# Minibinder variants against a bacterial lipoyl-binding domain-containing protein

Target sequence: MSDIKIIDMPNWGASMDEGTIIEWLIDEGIEFKEGDELCEIETSKAVMALEAPFDGTIRRFIAQVGETLEVQKPIAVVADVDVSEEEIDQFLAGFDDYVQSREEL

Starting binder: QPLTPKQRRRLARREAYAERRGGPPTPLELEAYRALDEVHDLNDAYPDGGEEEARIRHALVERALEAKARVRAQ

Here is the predicted structure of the unmutated complex.
């Protein structure tokens, strides 16, 4: 069983409802360690960096630069480099919240 | 004045991107980088800034995102 994880839009405070991805700080396929800065997010209060909650490799960007998402919504797929592209695609096809039948939604 | 660790990391990422692409930053990329640098400078100077600082920061972010979108359209 492959270990596929999701990184979510962080919830940095009770008054934060959403954030906008202003820059991804790492490319797909590049390994990161817990604590590494993965992206920068504009909130109503500040621009802050999201630090990796665990070691991994981003295999898909769910949220694109310029996109605004509610807190706790998925923004990236993390999996070991040896997890196949097909396996990731199958995982996403079964993920009801945002992978239904259209990639651009 | 010496660069902070965050500023050095941003510069290094931009340099690495330029190397992978095979050329120096374009004028649009430079505009986006300058706007982002101003966002970070404002954030650092006013970590709990008021509505005016937030408005200026958002405008700089919008300029940077627009510049990045134009780069992708080329």
């Amino acid at each position: 069983m492959s270990d596929i994880k999701i990184i979510d839009m962080p919830n940095w405070g009770a008054s934060m409802d959403e954030g906008t991805i202003i820059e991804w700080l790492i490319d797909e396929g590049i390994e990161f360690k817990e604590g590494d800065e993965l992206c920068e997010i504009e909130t109503s209060k500040a621009v802050m960096a999201l630090e990796a909650p665990f070691d991994g490799t981003i295999r898909r960007f769910i949220a694109q630069v310029g996109e605004t998402l509610e807190v706790q919504k998925p923004i990236a797929v993390v999996a070991d480099v040896d997890v196949s592209e097909e396996e990731i695609d199958q995982f996403l096809a079964g993920f009801d919240d945002y992978v239904q039948s259209r990639e651009e939604l | 004045q010496p660069l902070t660790p965050k500023q050095r990391r941003r510069l290094a990422r931009r340099e690495a991107y330029a190397e992978r692409r095979g050329g120096p930053p374009t004028p649009l990329e430079l505009e986006a980088y300058r706007a982002l640098d101003e966002v970070h400078d404002l954030n650092d100077a006013y970590p709990d800034g008021g509505e005016e600082e937030a408005r200026i920061r958002h405008a700089l972010v919008e300029r940077a995102l627009e510049a990045k979108a134009r780069v992708r359209a080329q």

All structures and binding effects described here were computed, and none was measured by experiment.

## Helices 2 and 3 against the target's strands

The first candidate was p.Asn43Ala/p.Leu65Ala. Binder Asn43 had rested on target Val47 and hydrogen-bonded to its backbone, while binder Leu65 lay against target Ile22 and Gly66. Predicted binding worsened, so the starting design remained the current lead. No reliable complex emerged. Alanine probably left both sites underfilled, but the effects could not be separated.

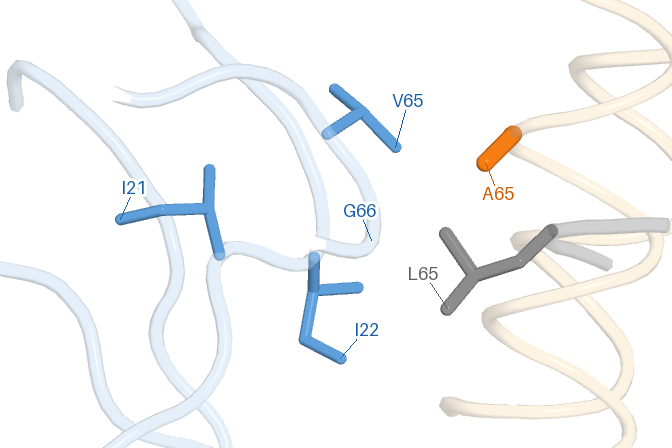
The p.Leu65Ala site, with the old side chain gray, the new one orange, and target Ile21, Ile22, Val65 and Gly66 blue. Each close-up shows one of several predicted models, with close polar atoms joined by dashes; the text goes by what most predictions agree on, which may be fewer bonds.

In p.Lys68Gln, glutamine replaced a helix 3 lysine that leaned on target Val65. The computed verdict was neutral, and the mutation was not kept. Gln68 hydrogen-bonded to the backbone of target Ile22, while binder Arg57 lost its bond to the backbone of target Ser44. Gain and loss may have cancelled.

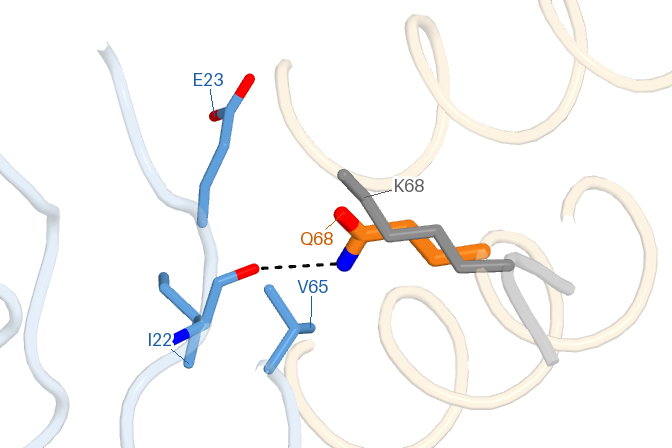
Mutation p.Lys68Gln beside target Ile22, Glu23 and Val65.

Candidate p.Asn43Pro/p.Arg57Ile changed the asparagine at target Val47 along with binder Arg57, which hydrogen-bonded to the target backbone from Thr43 to Lys45 and lay across Ala46 and Val47. With both in place, the binder was predicted to bind far worse. Its placement became uncertain. Proline may have distorted helix 2, and isoleucine cannot supply arginine's side-chain hydrogen bonds.

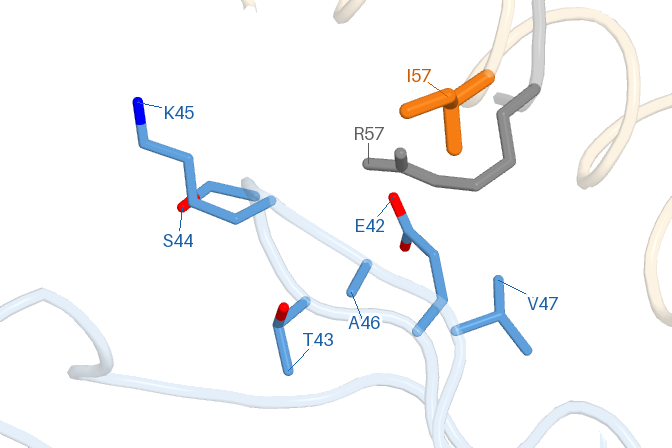
Mutation p.Arg57Ile against target residues Glu42 to Val47.

Mutation p.Leu65Gly removed the side chain covering target Ile22 and Gly66. The consequence was a large drop in predicted binding. No dependable pose was found, plausibly because glycine both gave up nonpolar contact and loosened helix 3.

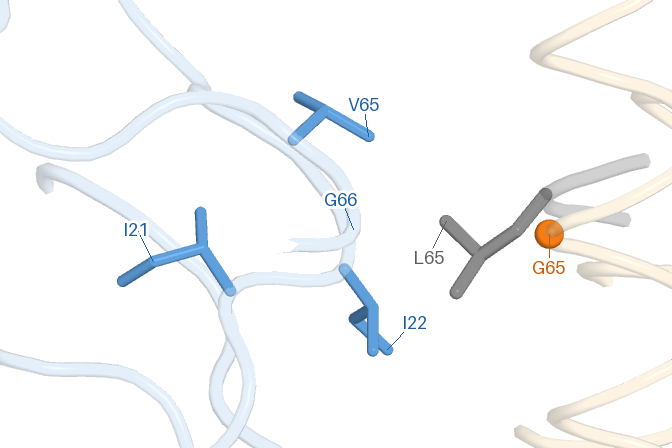
Mutation p.Leu65Gly overlaid on the earlier design's pose, near target Ile22 and Gly66.

On helix 2, p.His40Tyr replaced a histidine that touched and hydrogen-bonded to target Glu40. The predicted verdict was strongly favorable, and this candidate became the current lead. Binder Tyr40 still lay on target Glu40, but also met Val47 and hydrogen-bonded to Glu23. The longer ring apparently covered more surface while bringing its hydroxyl to another carboxylate. Elsewhere, binder Arg13 gained a salt bridge to target Glu37, and binder Arg10 lost its bridge to target Glu40.

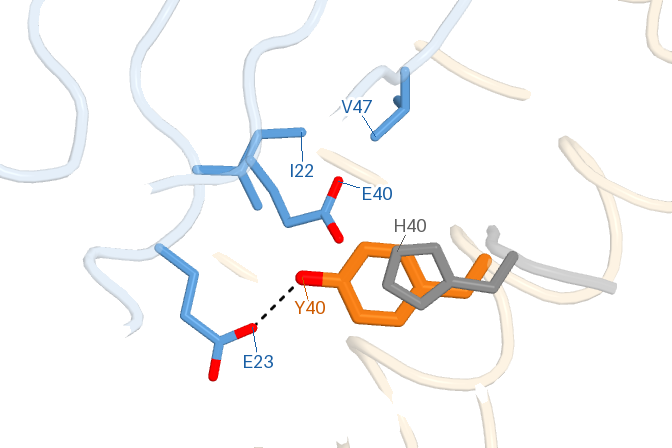
Mutation p.His40Tyr among target Ile22, Glu23, Glu40 and Val47.

One turn along, p.Asn43Tyr exchanged the amide bonded to the backbone of target Val47 for an aromatic ring. So altered, the binder was expected to bind far worse than the current lead. It had no convincing pose, suggesting that a spot so near the target backbone suited a compact hydrogen-bonding group.

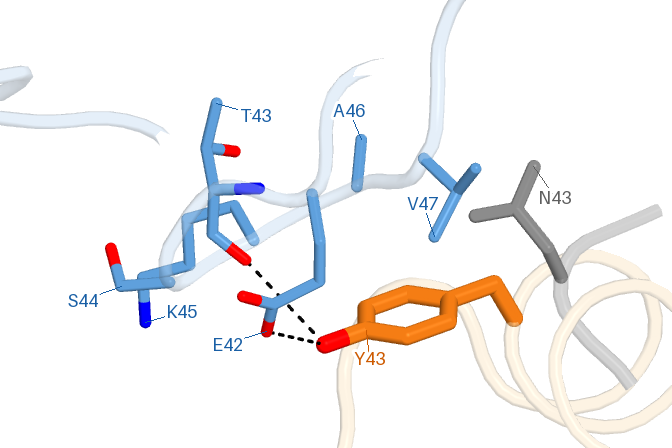
Mutation p.Asn43Tyr facing target residues Glu42 to Val47.

## The acidic surface and the turn at target Lys45

Candidate p.Arg20Lys altered the helix 1 arginine that formed a salt bridge with target Asp27. Modelled binding held, and the current lead kept arginine. Lysine preserved the bridge, so either positive group seemed adequate. Binder Lys6 also paired with target Glu40, while binder Arg13 lost its bridge to target Glu37.

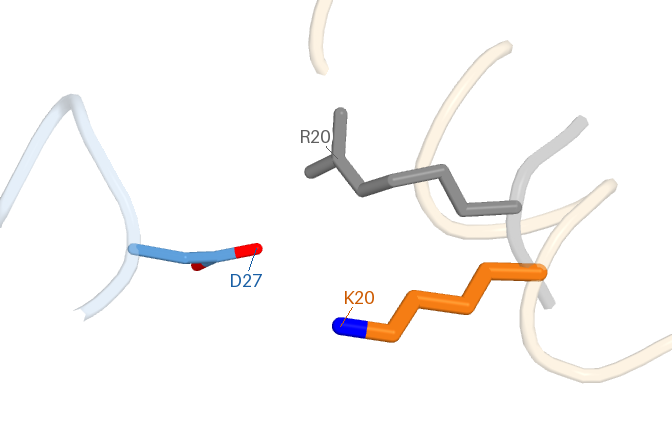
Mutation p.Arg20Lys opposite target Asp27.

Mutation p.Tyr40Lys put a positive charge in place of the ring spanning target Glu23, Glu40 and Val47. The computed verdict was strongly unfavorable. The complex could not be modelled with confidence. Despite the nearby acids, a flexible lysine probably could not replace the ring's broad packing surface.

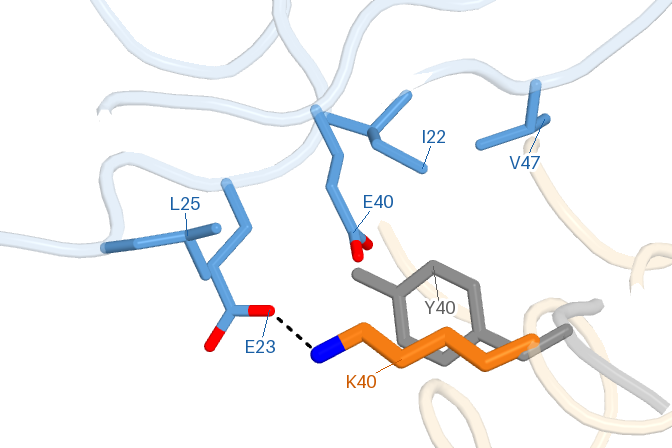
Mutation p.Tyr40Lys near target Glu23, Glu40 and Val47.

In the current lead, binder Arg57 bonded to the backbone of target Lys45 and lay over Ala46 and Val47. With p.Arg57Tyr in place, predicted binding was far weaker. Yet tyrosine touched target Glu42, Ala46 and Val47 and hydrogen-bonded to the Ala46 and Val47 backbone. Binder Arg10 regained its bridge to target Glu40, while binder Arg13 lost its bridge to target Glu37. These contacts did not explain so large a drop, though losing a positive charge against an acidic target may have mattered.

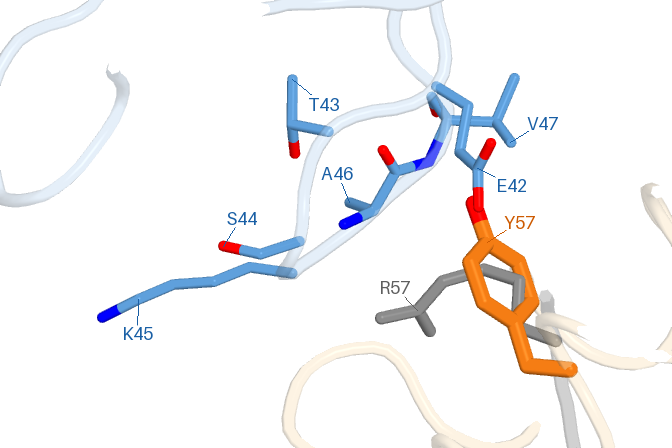
Mutation p.Arg57Tyr alongside target residues Glu42 to Val47.

Candidate p.Arg57Trp replaced the same arginine, at target Lys45 to Val47, with an indole. Binding worsened sharply in the prediction. No trustworthy pose resulted, and the turn appeared to prefer a slender, charged hydrogen-bond donor to a rigid ring.

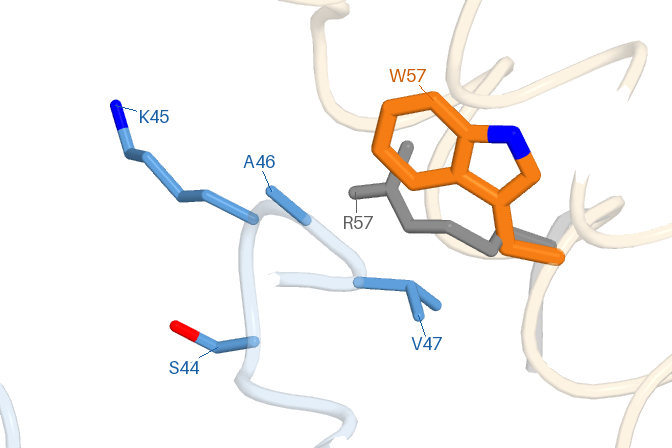
Mutation p.Arg57Trp by target Ser44, Lys45, Ala46 and Val47.

## Around target Ile22, Val47 and Gly66

Candidate p.Val39Met/p.Lys68Thr changed a helix 2 valine that grazed target Val47 and the lysine resting on target Val65. The modelled verdict was heavily against the pair. The binding mode was unresolved. Methionine might have crowded the interface, or the branched threonine might have weakened helix 3, but neither was tested alone.

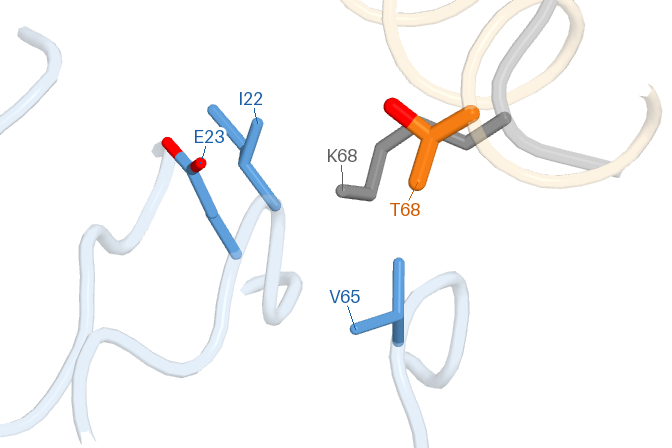
Mutation p.Lys68Thr superposed on the earlier design's pose, with target Ile22, Glu23 and Val65.

In p.Tyr40Phe/p.Leu65Met, the hydroxyl bonded to target Glu23 was removed, and the leucine on target Gly66 became methionine. With these mutations, the binder was expected to bind far worse. No firm pose was obtained. Either the missing hydrogen bond or methionine's different shape could have been responsible.

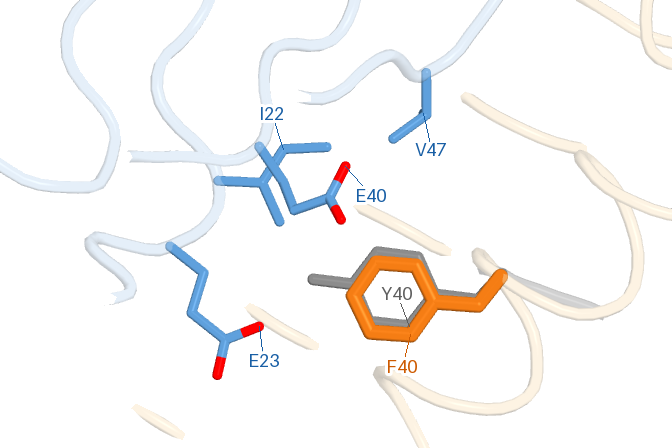
Mutation p.Tyr40Phe laid onto the earlier design's pose, among target Ile22, Glu23, Glu40 and Val47.

Mutation p.Leu65Lys introduced a charge where leucine met target Gly66. Predicted binding fell steeply. The binder could not be placed reliably. Taken with the glycine result, this suggested that the site needed leucine's nonpolar bulk, and that length alone would not do.

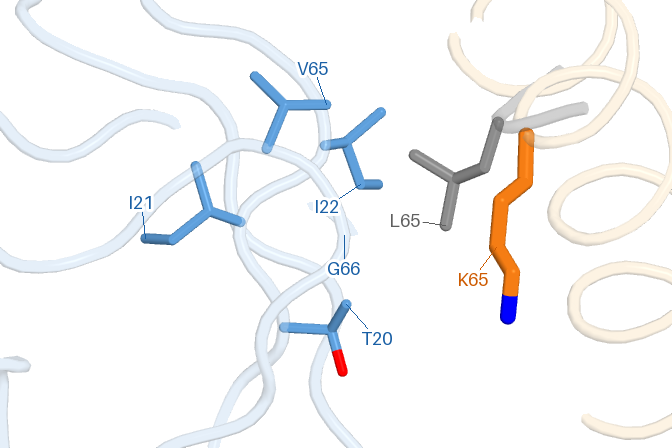
Mutation p.Leu65Lys overlaid on the earlier design's pose, near target Thr20, Ile22 and Gly66.

## Helix 1 and positions on the neighboring helices

Candidate p.Arg9Lys shortened the side chain that formed a salt bridge with target Glu37. The computed verdict was favorable, and Lys9 joined Tyr40 in the current lead. The same bridge persisted, so the contacts offered no clear reason for the gain.

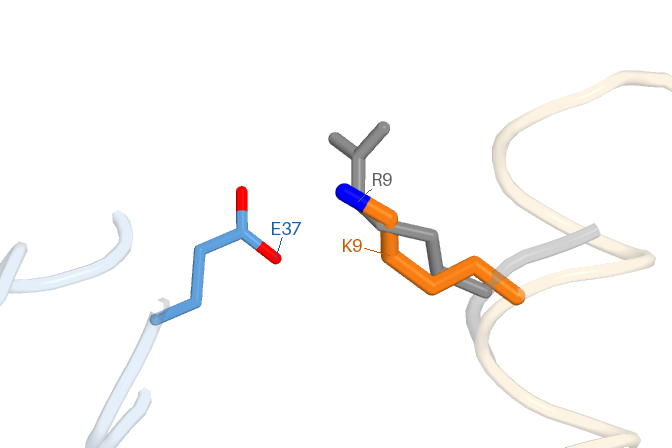
Mutation p.Arg9Lys opposite target Glu37.

Mutation p.Ala35Leu enlarged a helix 2 residue that had no persistent contact with the target. Carrying it, the binder was predicted to bind far worse. Leucine made no lasting contact either, so the extra bulk may have disturbed the packing of the binder's own helices.

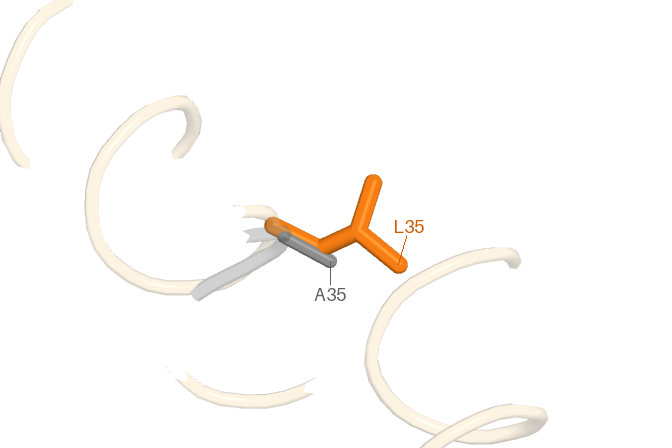
Mutation p.Ala35Leu, with no target residue close enough to draw.

Candidate p.Tyr17Arg/p.Val61Tyr replaced a helix 1 tyrosine lying against target Asp27 and a helix 3 valine seated on target Ile22 and Glu42. The consequence was much poorer modelled binding. No well-defined complex emerged. Tyrosine may have been too large for the valine's seat, though Arg17 could also have contributed.

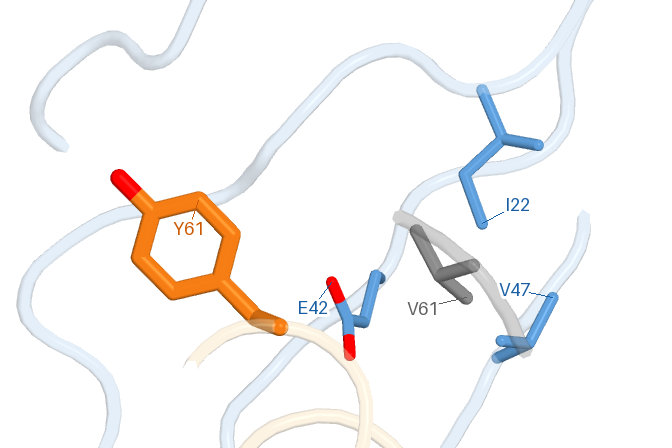
Mutation p.Val61Tyr superposed on the earlier design's pose, with target Ile22, Glu42 and Val47.

In p.Tyr17His/p.Lys68Gln, the tyrosine at target Asp27 changed together with the lysine at target Val65. The predicted verdict was favorable, and both mutations entered the current lead. His17 hydrogen-bonded to target Asp27, and Gln68 to the backbone of target Ile22, so polar bonds replaced simple packing. Gln68 alone had been neutral, which hinted at a role for His17, but that comparison used a different background and the credit stayed with the pair.

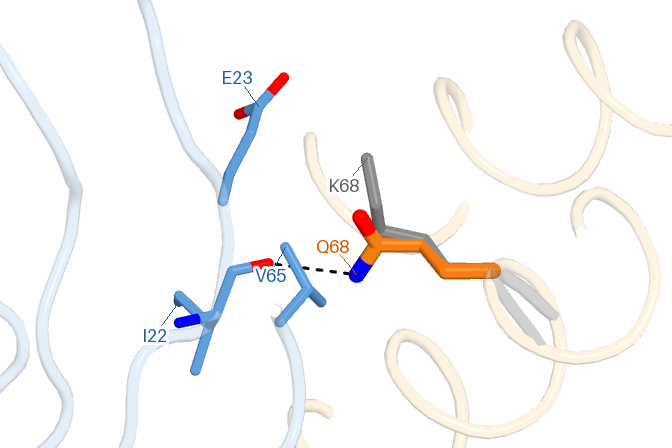
Mutation p.Lys68Gln next to target Ile22, Glu23 and Val65.

Mutation p.Arg14Pro replaced a helix 1 arginine that only brushed target Glu23. With proline there, expected binding was far weaker. Pro14 had no stable target contact. Binder His17 lost its bond to target Asp27 and binder Arg20 left target Ile30, although binder Arg13 gained a salt bridge to target Glu23. Proline probably bent the helix and displaced the residues beyond it.

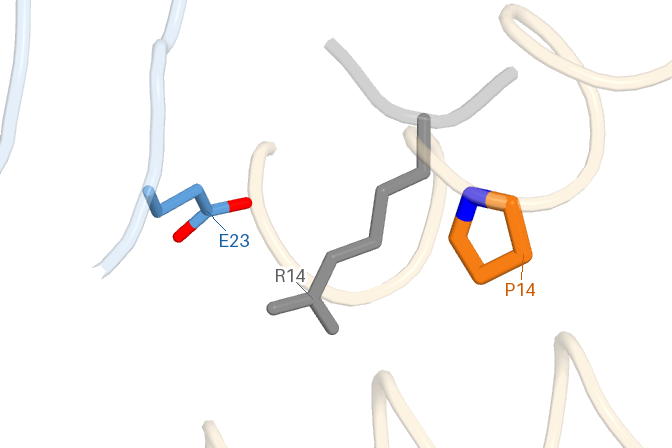
Mutation p.Arg14Pro near target Glu23.

On helix 3, p.Ala54Gln lengthened a residue in glancing contact with target Ser44. Computed binding held, and the current lead was unchanged. Glutamine only skimmed target Ser44 and Lys45, suggesting a rim position with room to spare. Binder Arg57 gained a salt bridge to target Glu42, while binder Arg20 lost contact with target Ile30.

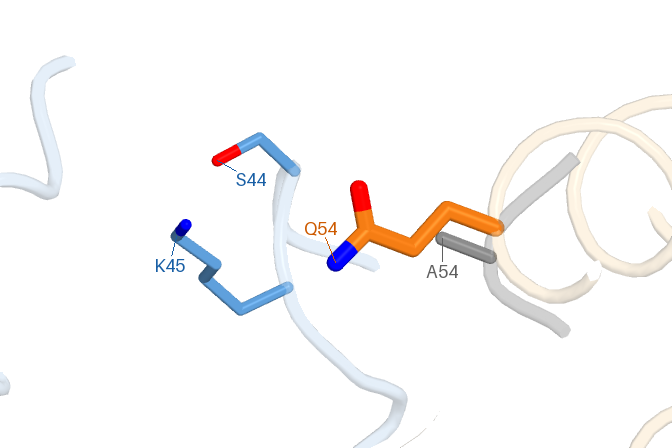
Mutation p.Ala54Gln beside target Ser44 and Lys45.

## The whole interface

The best-ranked design carried p.Arg9Lys/p.Tyr17His/p.His40Tyr/p.Lys68Gln. It had a confidently modelled interface and was predicted to bind far better than the starting binder.

Final sequence: QPLTPKQRKRLARREAHAERRGGPPTPLELEAYRALDEVYDLNDAYPDGGEEEARIRHALVERALEAQARVRAQ

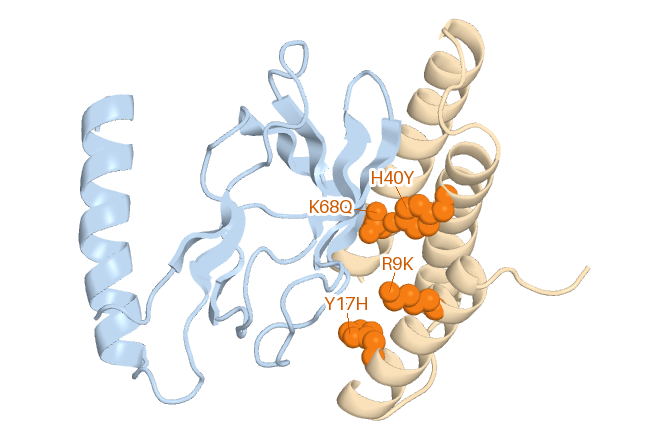
The final complex, with the target pale blue, the binder pale orange, and side chains that differ from the start as orange spheres.

The predictions favored a closely fitted center on helices 2 and 3. Tyrosine at binder position 40 gave the largest gain, and in the final design it covered target Ile22, Glu40 and Val47 while bonding to Glu23. Binder Asn43 and Arg57 supplied hydrogen bonds to the target backbone between Ser44 and Val47, and binder His58, never varied, bonded to target Glu42. Binder Val61 and Leu65 provided aliphatic cover for target Ile22.

Around that center, the predictions favored polar partners: lysine at binder position 9 for target Glu37, a positive charge at position 20 for target Asp27, and the combination of binder His17 and Gln68 for target Asp27 and the Ile22 backbone.

They disfavored lysine at binder positions 40 and 65 despite the target's acidity, aromatic rings at 43 and 57, extra bulk at 35, and proline or glycine at the helical positions tried.